# Mutating a nanobody against a Bermanella marisrubri integron protein

The target was an integron protein from Bermanella marisrubri.

Target sequence: MFRESKLKHYLFLGLLVIAANKVCAESVPVMVGGYEELDACSTLAAITERMPLFSAPNASTKVVVTMEKGTYFVICDSAIGGWSGIVFGDDLSSCGLTSPIATRKPYGGECHSGWIKSEKIEIIAG

Starting nanobody, numbered sequentially along the chain: DVQLVESGGGLVQPGGSLRLSCAASESISGIFALAWYRQGPGEQRELVAVIMRSGNIGYADSVKGRFTISRDNAKNMVYLLMSNLRPEDTAVYYCNRIDPGPWGQGTQVTVSS

All structures and binding effects described here were computed, and none should be taken as an experimental measurement.

1. The first mutant changed isoleucine 98 to leucine in the binder's CDR3 loop, where the isoleucine rested against the target's Leu44 and Tyr72. The prediction flagged a possible loss of affinity, so the starting design remained the template for further mutations. Leucine kept both partners, and binder Leu47 also reached Tyr72, so the contacts alone did not explain the loss.

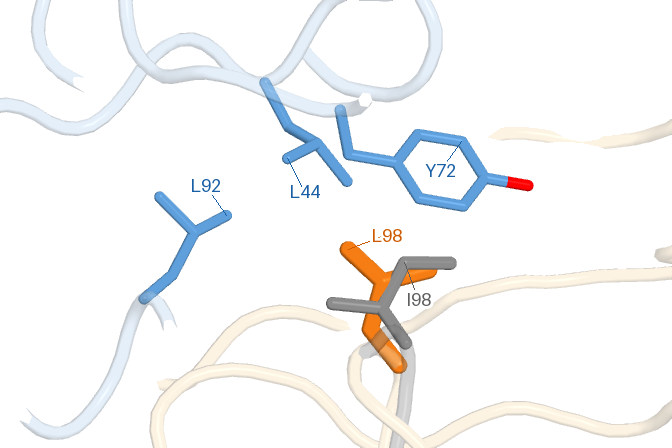
Isoleucine 98 to leucine beside target Leu44, Tyr72 and Leu92, with the old side chain in gray, the new one in orange and target residues in blue. Each close-up shows one of several predicted models, with close polar atoms joined by dashes; the discussion ignores those that don't recur across predictions.

2. Valine 50 to tryptophan, in CDR2, was paired with isoleucine 98 to valine. Both original residues touched target Leu44, and Ile98 also met Tyr72. If tested, this mutant would be expected to come out far behind the template. It could not be placed reliably on the target. Tryptophan may have been too bulky, or valine too short, but their effects could not be separated.

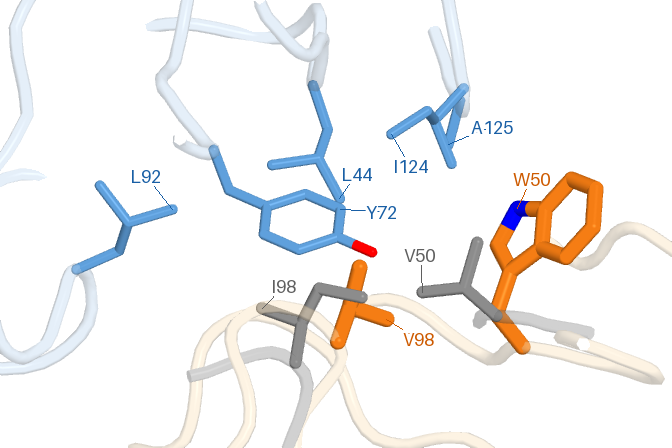
Valine 50 to tryptophan and isoleucine 98 to valine, with target Leu44, Tyr72, Leu92, Ile124 and Ala125.

3. Serine 29 to alanine altered a CDR1 residue that had no consistent contact with the target. The modelled interface was plausibly about as stable as before, and the template was kept. Alanine found no lasting partner either, suggesting that the serine hydroxyl mattered little to the interface.

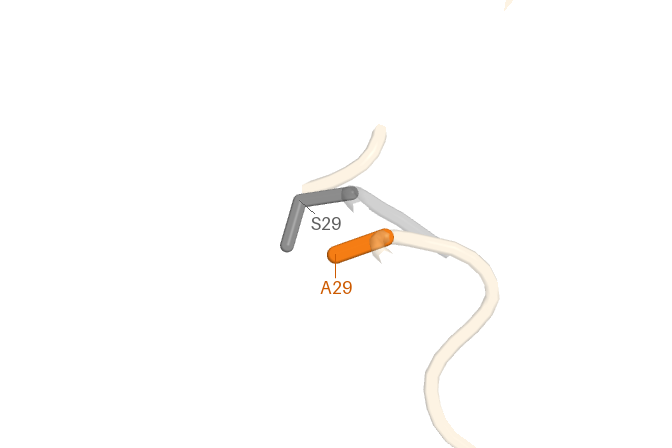
Serine 29 to alanine, with no target residue near enough to show.

4. Isoleucine 98 to methionine put a longer, unbranched side chain in place of the one touching target Leu44 and Tyr72. The likely effect, as computed, was weaker binding, and isoleucine stayed. Methionine met the same residues, as leucine had. Isoleucine's stiffer shape, branched close to the backbone, may have suited this patch better than either.

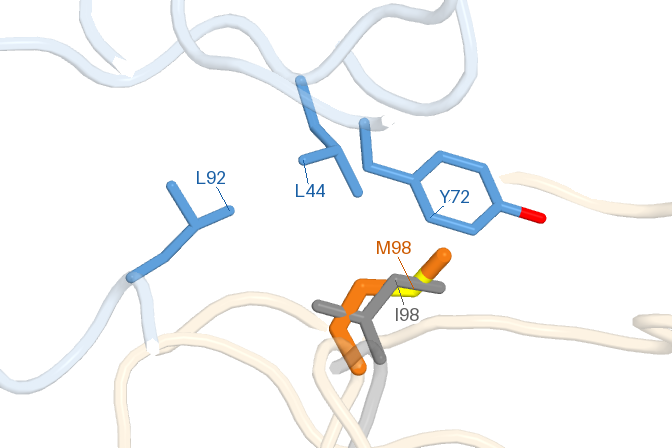
Isoleucine 98 to methionine, with target Leu44, Tyr72 and Leu92.

5. Next came aspartate 99 to histidine in CDR3. The aspartate hydrogen-bonded to the backbone of target Leu92 while lying against Asp91, another negative charge. The mutant was predicted to bind about as tightly as the template and was not adopted. Histidine lost the hydrogen bond but settled against target Asp90, Asp91 and Leu92. Extra packing and relief from repulsion may have offset that loss.

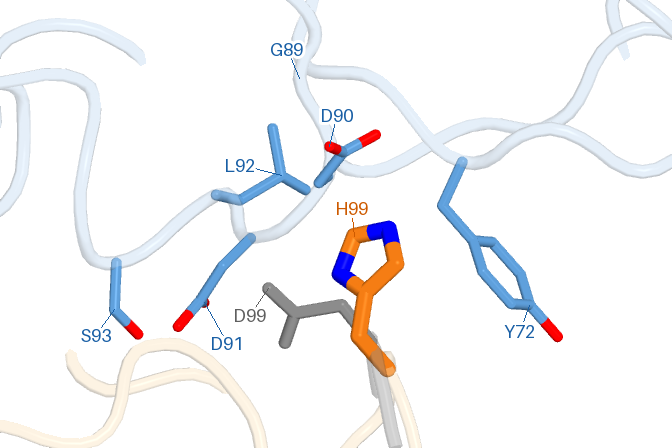
Aspartate 99 to histidine, with target Tyr72 and the stretch from Gly89 to Ser93.

6. This mutant combined phenylalanine 32 to isoleucine in CDR1 with methionine 52 to tyrosine in CDR2. Phe32 contacted target Val74, Leu92, Ser93 and Thr98, with a backbone hydrogen bond to Ser93, while Met52 lay against target Ser42, Leu44 and Ala125. The complex was predicted to be much looser than the template's, and the pair was dropped. No dependable binding arrangement emerged. Either mutation could have disrupted the packing.

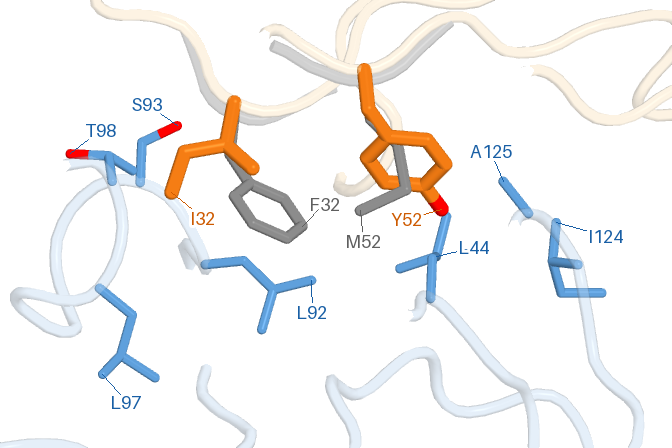
Phenylalanine 32 to isoleucine and methionine 52 to tyrosine, overlaid on the template's pose near target Leu44, Leu92, Ser93, Thr98 and Ala125.

7. Arginine 53 to serine in CDR2 came with proline 100 to glycine in CDR3. The arginine formed a salt bridge with target Asp39 and lay against Thr98, hydrogen-bonding to its backbone; the proline had no regular partner. The prediction flagged a possible affinity gain, and the double mutant became the template. Ser53 hydrogen-bonded to Asp39, Gly100 made no lasting contact, and binder Phe32 now reached target Leu97. A smaller residue at 53 or a more flexible CDR3 might have eased the fit, but neither could be credited alone.

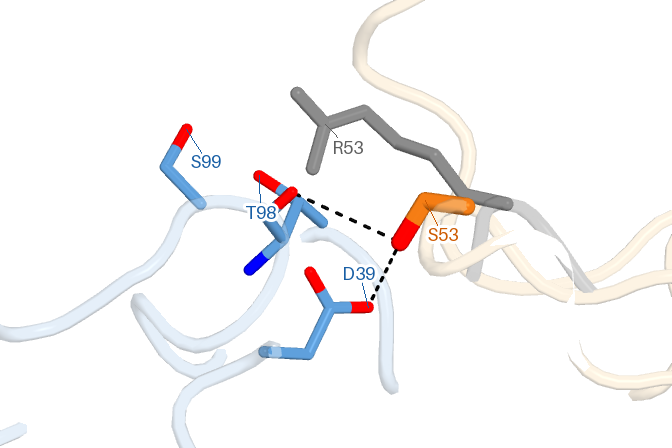
Arginine 53 to serine, with target Asp39, Thr98 and Ser99.

8. Isoleucine 98 to leucine was tried on the new template, where the isoleucine packed only against target Tyr72. In a test, this mutant would be expected to trail the template, which was retained. Leucine touched both Leu44 and Tyr72 on the target. The added contact brought no overall benefit, again hinting that side-chain shape mattered here.

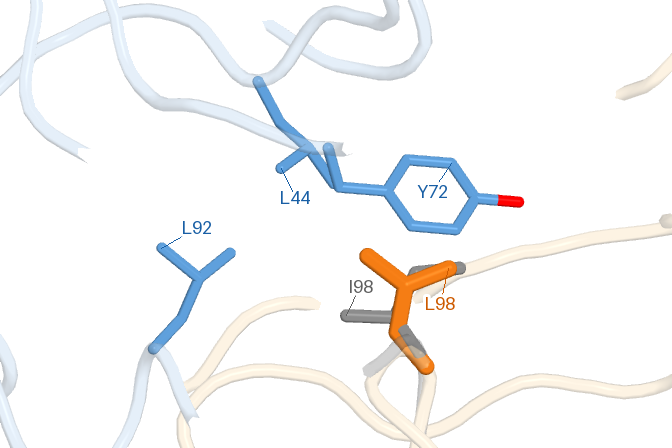
Isoleucine 98 to leucine in the updated template, with target Leu44, Tyr72 and Leu92.

9. Methionine 52 to histidine replaced a side chain nestled against target Leu44 and Ala125. The modelled interface was plausibly far less stable, so methionine stayed. The mutant's position on the target was too uncertain to assign contacts. A rigid, polar ring probably suited these nonpolar neighbors less well than a flexible methionine, a reading consistent with the earlier mutant carrying tyrosine here.

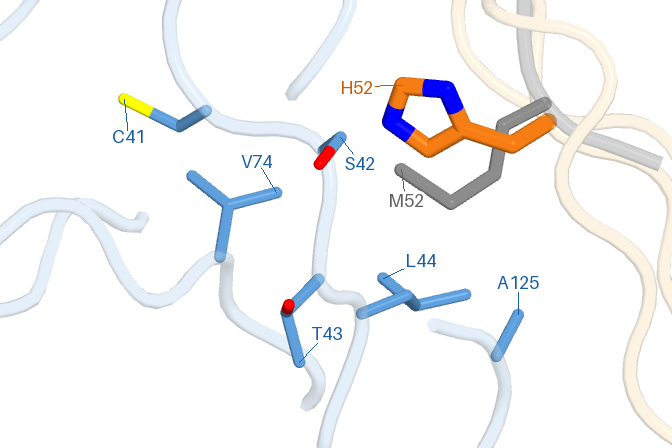
Methionine 52 to histidine, with target Cys41, Ser42, Thr43, Leu44, Val74 and Ala125.

10. Isoleucine 57 to threonine changed a CDR2 residue that only grazed Ala125 and Gly126 at the end of the target chain. The predicted effect was stronger binding, and the mutation joined the template. The backbone of Thr57 hydrogen-bonded to that of Gly126. Elsewhere, binder Gly30 gained a backbone hydrogen bond to target Ser93, and binder Val50 and Ser53 met target Ala125 and Thr98, respectively, while binder Asp99 stopped packing against Asp91. Since the bond to Gly126 used no side-chain atoms, threonine may have helped indirectly, by letting the backbones approach.

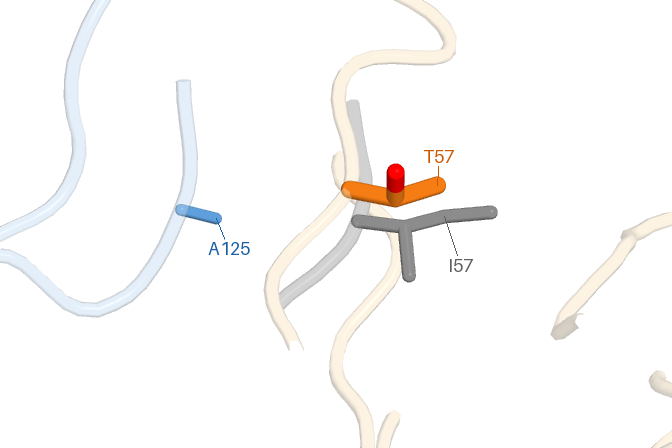
Isoleucine 57 to threonine, with target Ala125.

11. Aspartate 99 to asparagine removed the charge from a residue that sat near target Asp91 and hydrogen-bonded to the Leu92 backbone. By prediction, this probably left the binder holding less tightly, and aspartate was kept. Asn99 leaned on target Tyr72 instead, and the bond to Leu92 disappeared, as did that between binder Gly30 and target Ser93. Binder Met52 and Ser54 picked up target Ser42 and Asp39, respectively. The lost hydrogen bonds may have outweighed both these additions and the reduced repulsion.

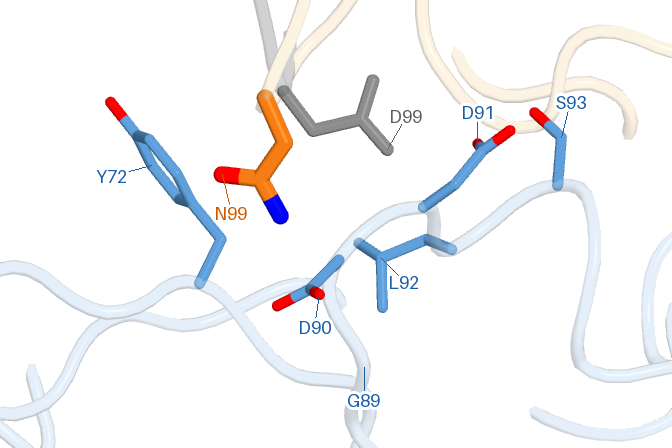
Aspartate 99 to asparagine, with target Tyr72 and Gly89 through Ser93.

12. Phenylalanine 32 to alanine was combined with aspartate 99 to valine. Phe32 touched target Val74, Leu92, Ser93, Leu97 and Thr98 and had its backbone bond to Ser93, while Asp99 bonded to Leu92 near Asp91. The computed complex was likely far looser, leaving the template unchanged. No trustworthy binding geometry was found. Removing most of a hydrophobic side chain and a hydrogen-bond acceptor together may have left too little grip around Leu92, though each mutation's share was unknown.

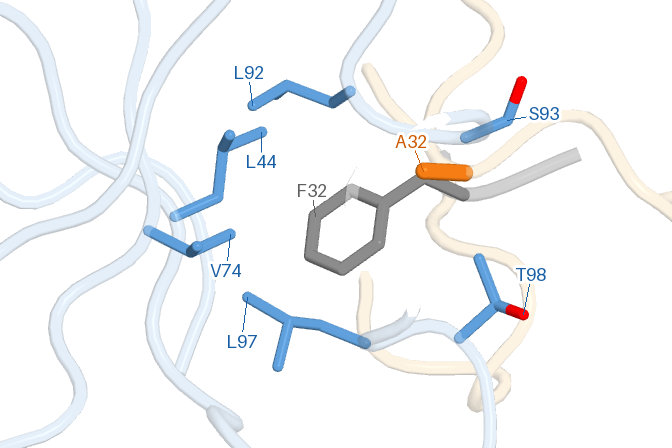
Phenylalanine 32 to alanine, with target Leu44, Val74, Leu92, Ser93, Leu97 and Thr98.

13. Phenylalanine 32 to leucine, on its own, replaced the ring lying among target Val74, Leu92, Ser93, Leu97 and Thr98. The prediction pointed to a possible gain in affinity, and this mutant became the template. Leucine packed against just Leu92 and Thr98 and preserved the backbone bond to Ser93. Binder Gly30 lost its own bond to Ser93, while binder Met52 gained target Ser42 and Thr43. A somewhat smaller side chain that was still substantially hydrophobic may have let CDR2 seat more closely.

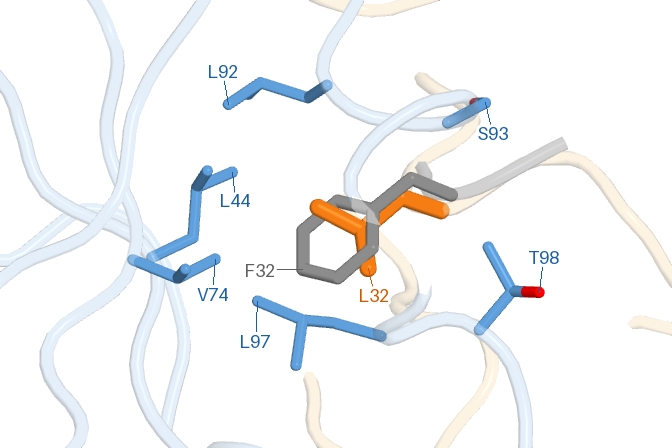
Phenylalanine 32 to leucine, with target Leu44, Val74, Leu92, Ser93, Leu97 and Thr98.

14. Glycine 58 to proline altered a CDR2 position that lightly brushed target Ile124 and Ala125. If tested, the mutant would be expected to fall well behind the template, so glycine remained. The binder had no clear placement on the target. Proline restricts the backbone and lacks an amide hydrogen, so it may have distorted the segment that brought binder Thr57 to target Gly126.

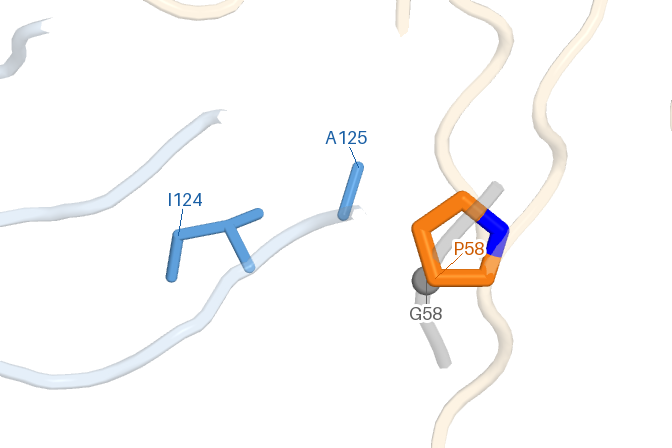
Glycine 58 to proline, with target Ile124 and Ala125.

15. Leucine 32 to threonine was paired with glycine 58 to leucine. Leu32 touched target Leu92 and Thr98 and bonded through its backbone to Ser93, while Gly58 skimmed Ile124 and Ala125. The predicted interface was much less stable, and neither mutation was kept. The modelled complex was too uncertain to interpret. Reduced hydrophobic contact at 32 and crowding at 58 were both plausible causes.

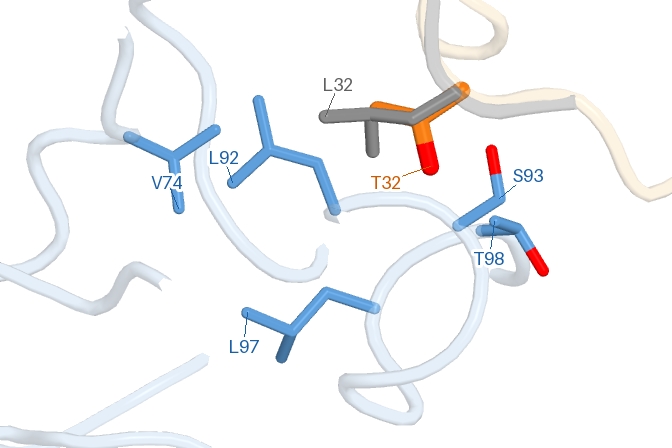
Leucine 32 to threonine, overlaid on the template's pose with target Val74, Leu92, Ser93, Leu97 and Thr98.

16. Aspartate 99 to asparagine returned, now in the template carrying Leu32. The aspartate still bonded to the target's Leu92 backbone close to Asp91. The expected effect was weaker binding, and the template stood. Asparagine made only glancing contact with target Tyr72, Gly89, Asp90 and Leu92. Binder Ser54 gained target Asp39, but binder Met52 lost Ser42 and Thr43. Unlike histidine earlier, asparagine apparently gave up the hydrogen bond without packing firmly on that stretch in return.

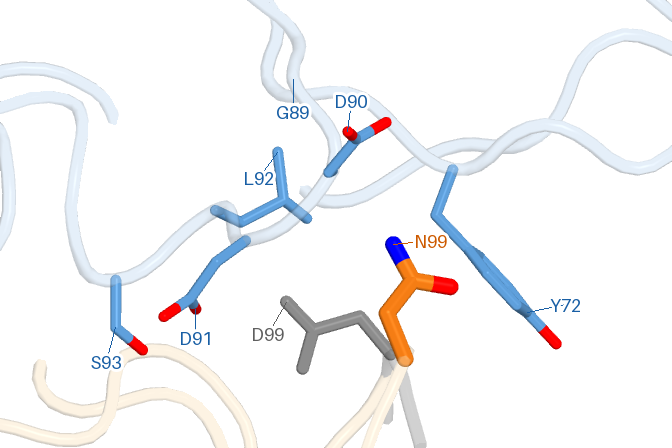
Aspartate 99 to asparagine in the Leu32 template, with target Tyr72 and Gly89 through Ser93.

17. Isoleucine 31 to histidine in CDR1 accompanied serine 53 to arginine. Ile31 had faint contact with target Ser93 and Thr98, and Ser53 by now hydrogen-bonded to the Thr98 backbone. The pair was predicted to leave the binder holding far less tightly and was set aside. His31 stayed peripheral, and Arg53 merely brushed target Asp39, Thr98 and Pro100 without recovering its original salt bridge. Binder Ser54 gained packing and a backbone hydrogen bond with Asp39, but binder Leu32 lost Thr98 and Thr57 lost its bond to Gly126. Arginine's bulk may have displaced CDR2, although histidine could also have contributed.

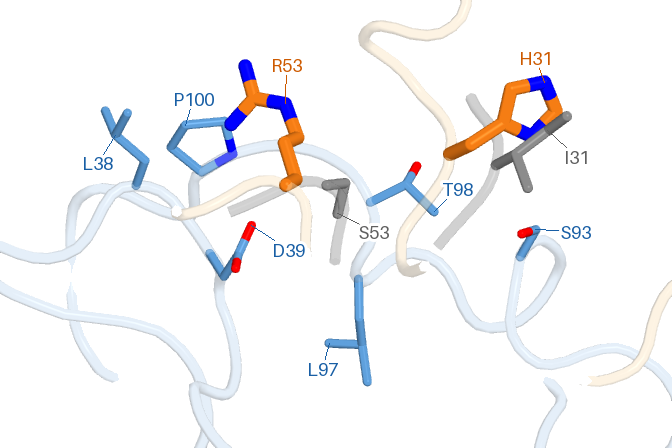
Isoleucine 31 to histidine and serine 53 to arginine, with target Leu38, Asp39, Ser93, Leu97, Thr98 and Pro100.

The best design overall was mutant 13, which carried phenylalanine 32 to leucine, arginine 53 to serine, isoleucine 57 to threonine and proline 100 to glycine. It was predicted to bind far better than the starting nanobody, with a confidently modelled interface.

Final sequence: DVQLVESGGGLVQPGGSLRLSCAASESISGILALAWYRQGPGEQRELVAVIMSSGNTGYADSVKGRFTISRDNAKNMVYLLMSNLRPEDTAVYYCNRIDGGPWGQGTQVTVSS

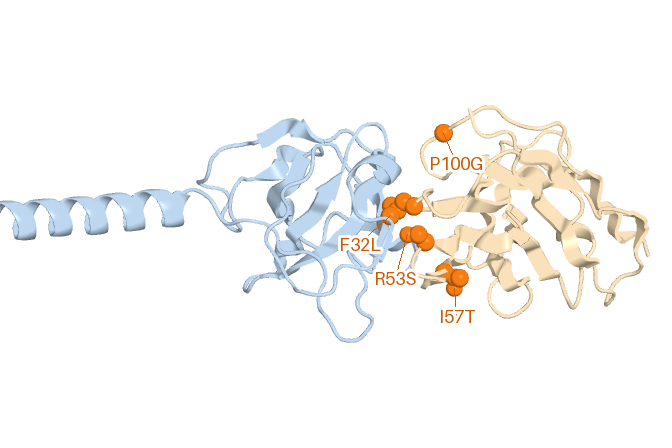
The final complex, with the target in pale blue, the binder in pale orange and side chains that differ from the start as orange spheres.

For this target, the predictions favored closely fitting hydrophobic side chains across the binder's loops. Leu32 covered target Leu92 and Thr98, Val50 met Ile124 and Ala125, flexible Met52 lay along Ser42 to Leu44 and Ala125, and Ile98 rested on Leu44 and Tyr72. Shape seemed to matter, since leucine was preferred to phenylalanine at 32, yet neither leucine nor methionine matched isoleucine at 98.

The favored polar contacts mostly engaged the target's backbone. Binder Ser53 bonded to target Thr98, Asn56 to Ser42, Thr57 to Gly126 and Asp99 to Leu92. Binder Leu32 added a backbone bond to target Ser93, and binder Arg97, which was never varied, formed a salt bridge with target Asp91.

The predictions argued against histidine at binder position 52, proline at 58 and asparagine at 99, even though the last removed a like-charge pairing. More tentatively, because they appeared only in double mutants, they discouraged alanine, threonine or isoleucine at 32, valine at 98 or 99, histidine at 31, and bulkier replacements at 50, 52, 53 and 58.